Q: The target is a bacterial DUF5615 domain-containing protein: MKIKLDENLPVSLAVALRQLGHDTDTVADENLCGCPDDAVWQGAQGEGRFLVTQDLDFSDARRFTPGTHAGILLLRLKEPGMTALEGHVLRLFRNEPVETWSGRLVIATDLKLRLR

The starting minibinder is: SGPVTIKLKPQSFEQSRVLFEFLMYLSKDLGMDVEVEYIPVKSKKEVRRRFREFAEKYIKSERARKIVEEYERRMVELWKDN

This is the structural model for those sequences.
């Protein structure tokens, strides 16, 4: 699966996702750190990459209409430390059919997945 | 108001695939705002009960109820009792 990690996610997560066989880019690898959300979004869409982010600006389903993008995983953990973020994302990618999330906004909290 | 919540933790990758096909049907075809809360379920009987209660509460069309019954059947078939 082709993935883009937003700049607010640990670089170790990119390494782990690559070890699981996913083609993973980060904002840091593409020298996009500090860029507006639109630039991160346009980069992900231009490469057909599933975006993993914590940025609530991506929660608006009217702006990110299903079927018009490569998909978004929005993380909303109660205590979003780097270890918790990495562990939760890896748990999802190991245990969930994440390729079926293409074109959808998936909001993940600690115990819930919401599909928009 | 808030999303309609399905309370079911899949035990396997195949069960999760069926669950997300179901969520996609509810969202895309029925226009429902849906989420799943991962609650462990120990038996096929309890899975069937949760699907039937969900359909009774939220699914008004007879056509949609038959489709939800098919998802129930697929999930029950895959379920492993604890």
């Amino acid at each position: 699966m082709k993935i883009k990690l937003d700049e607010n996610l640990p670089v170790s997560l990119a390494v782990a996702l690559r070890q699981l066989g996913h083609d993973t880019d980060t904002v840091a690898d593409e020298n996009l750190c500090g860029c507006p959300d639109d630039a991160v979004w346009q980069g992900a869409q231009g490469e057909g990459r599933f975006l993993v982010t914590q940025d609530l600006d991506f929660s608006d389903a009217r702006r990110f209409t299903p079927g018009t993008h490569a998909g978004i995983l929005l993380l909303r953990l109660k205590e979003p430390g780097m270890t918790a973020l990495e562990g939760h994302v890896l748990r999802l990618f190991r245990n969930e059919p994440v390729e079926t999330w293409s074109g959808r906004l998936v909001i993940a909290t600690d115990l819930k997945l919401r599909l928009r | 108001s808030g999303p309609v919540t399905i309370k079911l933790k899949p035990q396997s990758f195949e069960q999760s695939r069926v669950l997300f096909e179901f969520l996609m049907y509810l969202s895309k075809d029925l226009g429902m705002d849906v989420e799943v809360e991962y609650i462990p379920v120990k038996s096929k009987k309890e899975v069937r009960r949760r699907f039937r209660e969900f359909a009774e509460k939220y699914i008004k069309s007879e056509r949609a109820r038959k489709i939800v019954e098919e998802y129930e059947r697929r999930m029950v078939e895959l379920w492993k009792d604890n």

A: Every structure and binding outcome here is computed from models of the two proteins together, not measured.

Q: What do the binder edits V34→I, V36→W and E37→W do?

A: The valines form backbone hydrogen bonds with target L115 and L113, while E37 rests against target K112. The modelled interaction gets much weaker, with no reliable placement of the binder. Two bulky tryptophans may disrupt the pairing between binder and target strands.

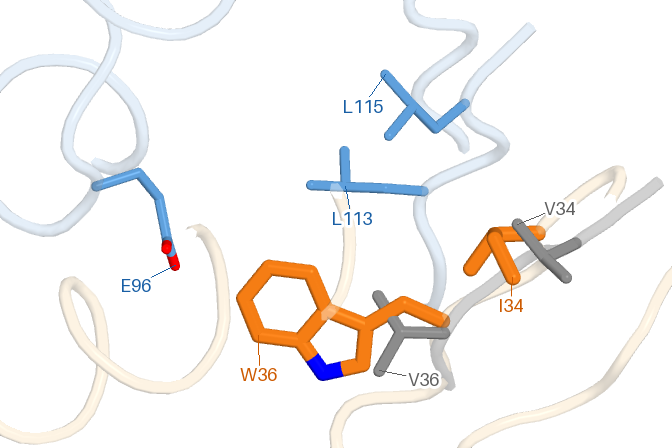
Binder edits V36→W and V34→I near target E96, L113 and L115, with old side chains gray, new ones orange and target residues blue. These views use one predicted model apiece and draw its polar contacts as dashes; the text goes by what most predictions agree on, which may be fewer bonds.

Q: What about R17→I, E35→Y and V36→I?

A: R17 grazes target P97 and T100, E35 forms a salt bridge with target K112, and V36 pairs with target L113. Predicted binding weakens sharply, and the binder's position is uncertain. Losing an acid beside target K112 and R114 may contribute.

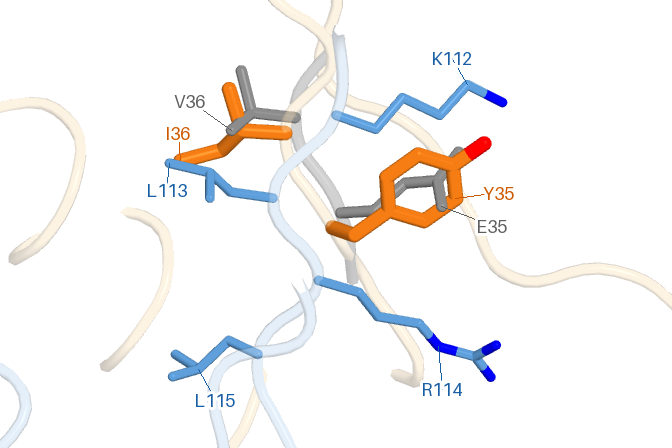
E35→Y and V36→I, overlaid on the baseline pose, near target K112, L113 and R114.

Q: And F20→R, M24→R and S27→E, in the binder's first helix?

A: F20 lies against target P97, W101 and L113, M24 against target R104 and L115, and S27 hydrogen-bonds to that arginine. The modelled interaction weakens. The binder shifts, its R20 bonding to the backbone of target T100 and S102, and its E27 pairing with target R104. These gains probably cannot offset lost hydrophobic packing and positive charge near R104.

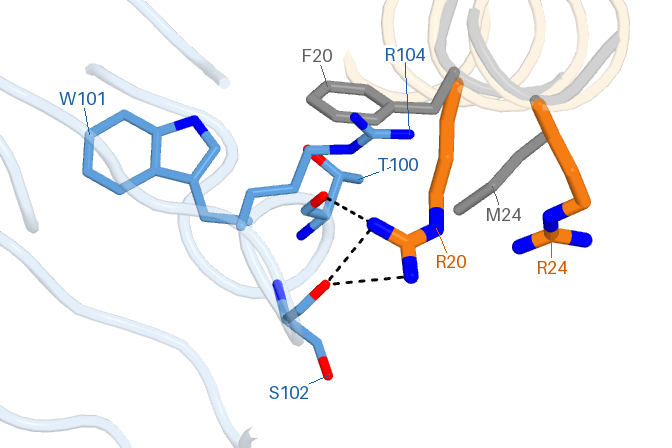
F20→R and M24→R near target T100, W101, S102 and R104, with the old binder overlaid on the new pose.

Q: How does a design with S16→F, M24→R and E35→D fare?

A: S16 hydrogen-bonds to target E96, M24 meets target R104 and L115, and E35 reaches target K112 and R114. The computed interaction is far weaker, leaving no trustworthy arrangement. Phenylalanine cannot keep serine's hydrogen bond, arginine may repel target R104, and aspartate may be too short.

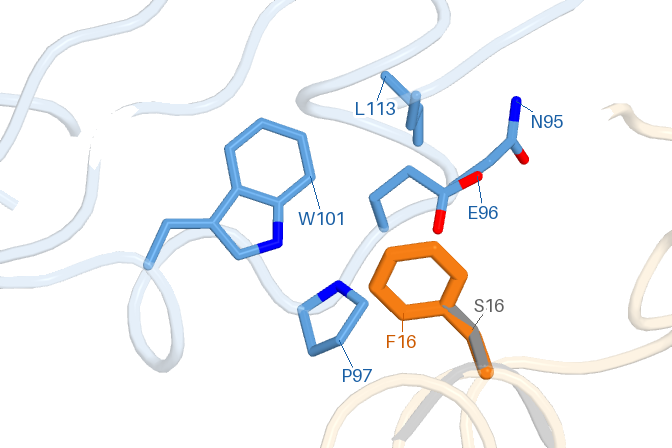
S16→F, overlaid on the baseline pose, near target N95, E96 and P97.

Q: What happens with F13→Y, S16→R and S27→V?

A: F13 covers target N95, E96 and P97, while the serines hydrogen-bond to target E96 and R104. The modelled interaction gets stronger, and this design becomes the baseline. Y13 touches target N95 and P97, R16 forms a salt bridge with target E96, and V27 nestles against target L115 and R116. Both charge pairing and added nonpolar contact plausibly help, though no edit is isolated.

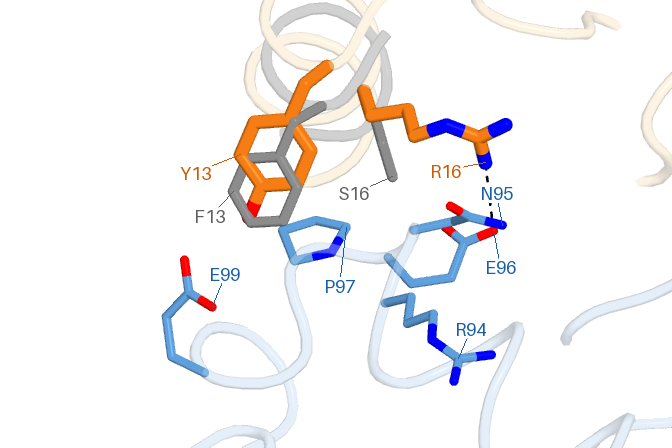
F13→Y and S16→R near target N95, E96 and P97.

Q: From there, what about F20→K, V27→D and Y38→L?

A: F20 now contacts target P97, W101 and L115, V27 meets target L115 and R116, and Y38 hydrogen-bonds to target E96. Predicted binding becomes much weaker, without a dependable pose. Charges probably suit the nonpolar patch around target L115 poorly, and leucine lacks tyrosine's hydroxyl.

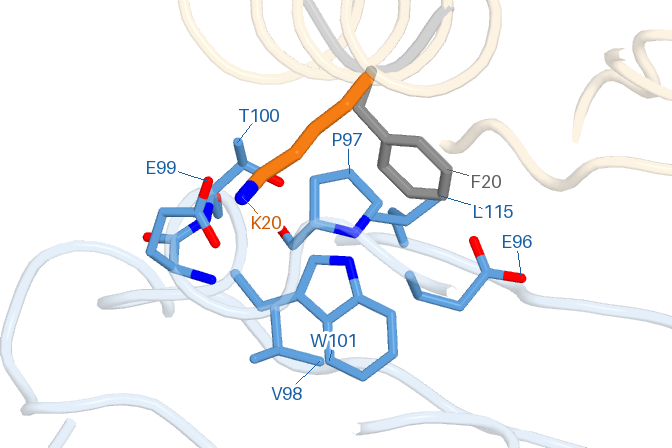
F20→K, overlaid on the baseline pose, near target P97, W101 and L115.

Q: And M24→A, D33→I and Y38→L?

A: M24 leans on target R104 and L115, D33 forms a salt bridge with target R114, and Y38 bonds to target E96. The modelled interaction weakens greatly, and no clear binding position emerges. Each edit removes atoms that made a contact, so the losses may add up.

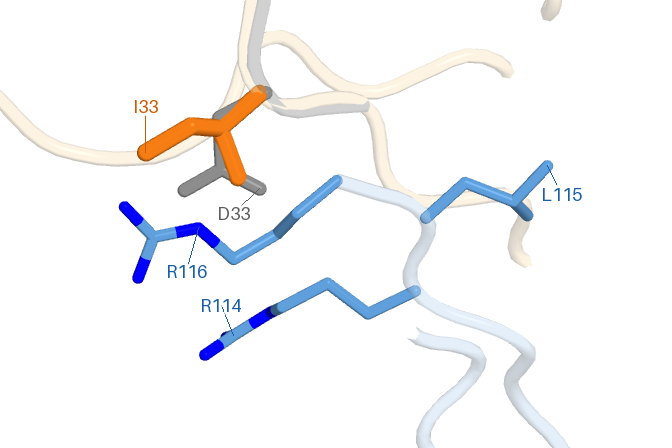
D33→I near target R114, L115 and R116.

Q: What comes of P3→D, K28→Q and E35→V?

A: P3 touches target R114, K28 touches target R104, and E35 pairs with target K112. The computed interaction is weaker. Q28 and V35 keep their predecessors' packing, and salt bridges rearrange: target R114 trades binder D33 for D3, and target K112 trades binder E35 for E37. Binder Y13 also leaves target N95, and binder L23 leaves target L115, which may explain the decline.

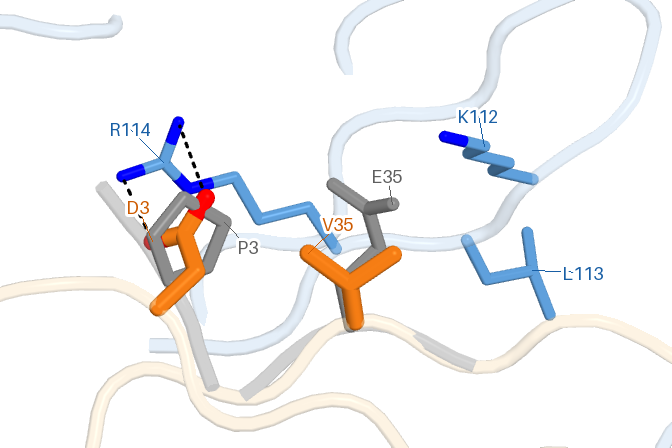
E35→V and P3→D near target K112, L113 and R114.

Q: How about F20→R, L23→V and K28→E?

A: F20 and L23 both contact target L115, F20 also meets target P97 and W101, and K28 lies along target R104. Modelled binding is far weaker, with the placement unresolved. Every design with a positive charge at binder position 20 has lost ground, suggesting a preference for nonpolar side chains, although other edits always came along.

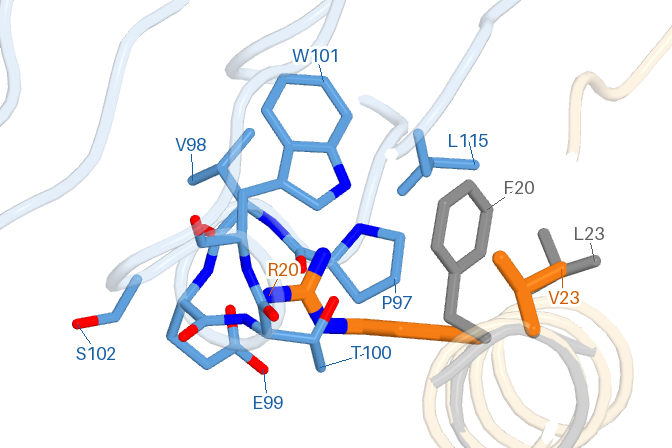
F20→R and L23→V, overlaid on the baseline pose, near target P97, W101 and L115.

Q: What do F20→M, M24→L and E72→A do?

A: F20 sits against target P97, W101 and L115, and M24 against target R104 and L115. E72, in the binder's third helix, has no lasting target contact. The modelled interaction strengthens, so all three edits enter the baseline. M20 and L24 keep those partners, and L24 adds target T100. They may fit the surface more snugly, but a contribution from A72 cannot be excluded.

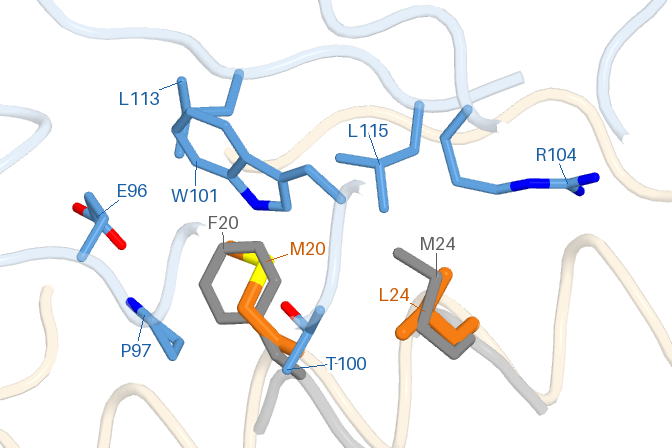
F20→M and M24→L near target P97, T100, W101, R104 and L115.

Q: And L24→N, V34→F and E35→Q?

A: L24 spans target T100, R104 and L115, V34 bonds to the backbone of target L115, and E35 pairs with target K112. Predicted binding gets much weaker. N24 and F34 only skim the target, and Q35 touches target R114 but lacks the salt bridge. Helix packing and strand pairing seem to suffer together.

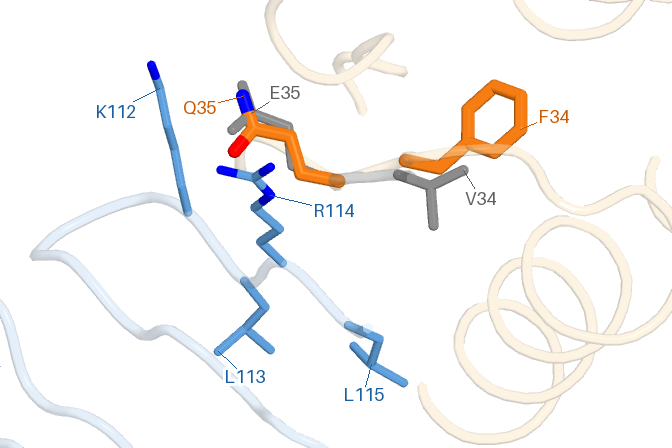
E35→Q and V34→F near target K112, R114 and L115.

Q: What does V4→P do alone?

A: V4 lies in a binder loop with no consistent target contact. The modelled interaction gets stronger, and the edit joins the baseline. P4 makes no steady contact either, so contacts do not explain the gain. Proline might stiffen the loop beside binder P3, which touches target R114.

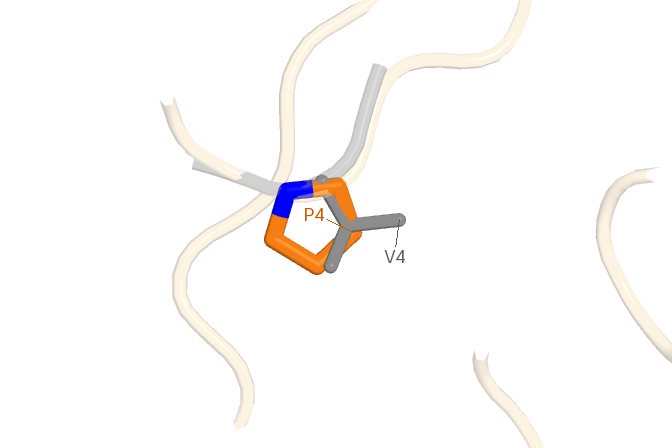
V4→P, with no target residue close enough to be drawn.

Q: What about R17→K, M20→L and D33→R?

A: In this baseline, R17 forms a salt bridge with target E99, M20 contacts target P97, W101 and L115, and D33 pairs with target R114 and R116. The computed interaction weakens drastically, giving no credible pose. Placing arginine beside two target arginines is a likely cause, though the subtler edits could matter too.

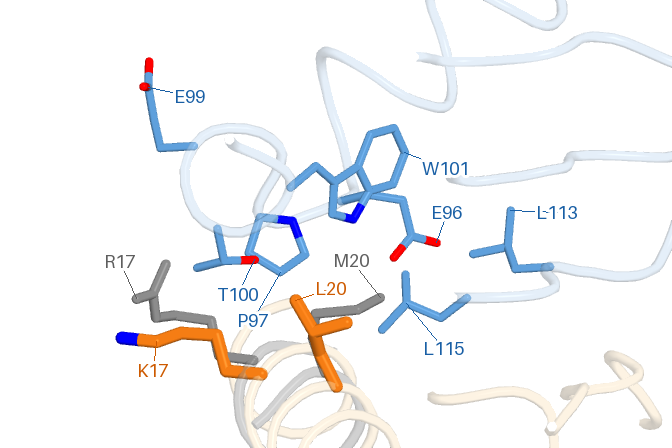
M20→L and R17→K near target P97, E99, W101 and L115.

Q: How do Y13→M, L23→Q and D33→Y fare?

A: Y13 rests on target N95 and P97, L23 on target L115, and D33 bridges target R114 and R116. The modelled interaction is much weaker. M13 retains only target P97, while Q23 and Y33 lose steady contact. Binder M20, L24 and K28 also shed contacts, suggesting that the helix sits more loosely.

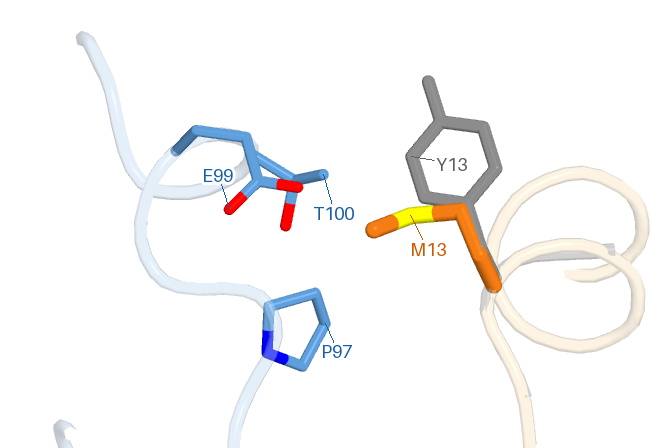
Y13→M near target P97, E99 and T100, with the old binder overlaid on the new pose.

Q: And L24→A by itself?

A: L24 contacts target T100, R104 and L115. Predicted binding weakens. A24 merely brushes target L115, while binder M20 loses that residue and binder K28 loses target R104. Leucine's bulk appears to support its neighbours' packing as well as its own.

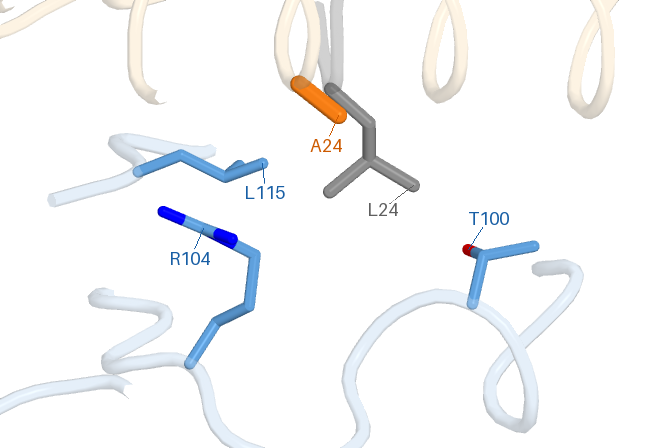
L24→A near target T100, R104 and L115.

Q: What happens with Y13→N, E35→M and Y38→L?

A: Y13 covers target N95 and P97, E35 pairs with target K112, and Y38 hydrogen-bonds to target E96 and, through its backbone, target L111. The modelled interaction gets weaker. N13 hardly reaches target N95, M35 keeps its packing without the salt bridge, and L38 holds target L111 but loses target E96. The missing ring contacts and polar bonds probably account for the drop.

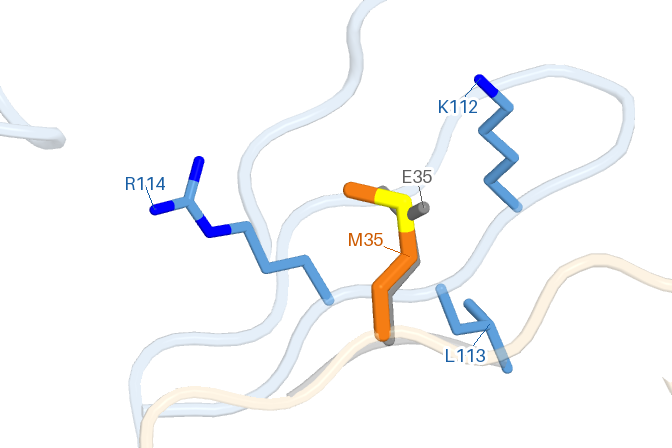
E35→M near target K112, L113 and R114.

Q: Which design is best overall?

A: The one carrying V4→P, F13→Y, S16→R, F20→M, M24→L, S27→V and E72→A, whose modelled interaction is much stronger than the starting design's: SGPPTIKLKPQSYEQRRVLMEFLLYLVKDLGMDVEVEYIPVKSKKEVRRRFREFAEKYIKSERARKIVEEYARRMVELWKDN

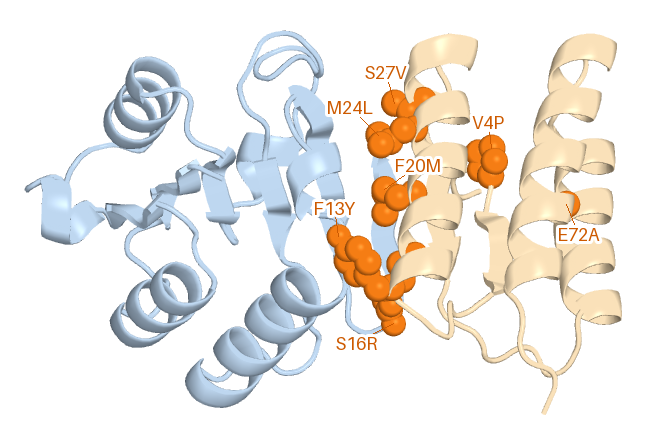
The whole final complex, with the target pale blue, the binder pale orange and side chains that differ from the start as orange spheres.

Q: What does this target want from a binder?

A: The predictions favor a helix with nonpolar side chains, here M20, L23, L24 and V27, covering target L115 and reaching target P97, W101 and R104. Earlier in that helix, they favor an aromatic residue at 13 over target N95 and P97, and arginines at 16 and 17 facing target E96 and E99.

Alongside, they favor binder V34 and V36 pairing with the target's strand, binder acids at 33 and 35 facing target K112, R114 and R116, and binder Y38 bonding to target E96. Proline at binder position 4 helps without steady contact.

They disfavor shrinking binder L24 to alanine. Judging from combined edits, they also disfavor charged or polar residues on the helix's nonpolar face, bulky aromatics in the pairing strand, and removal or reversal of the charges at binder positions 33 and 35.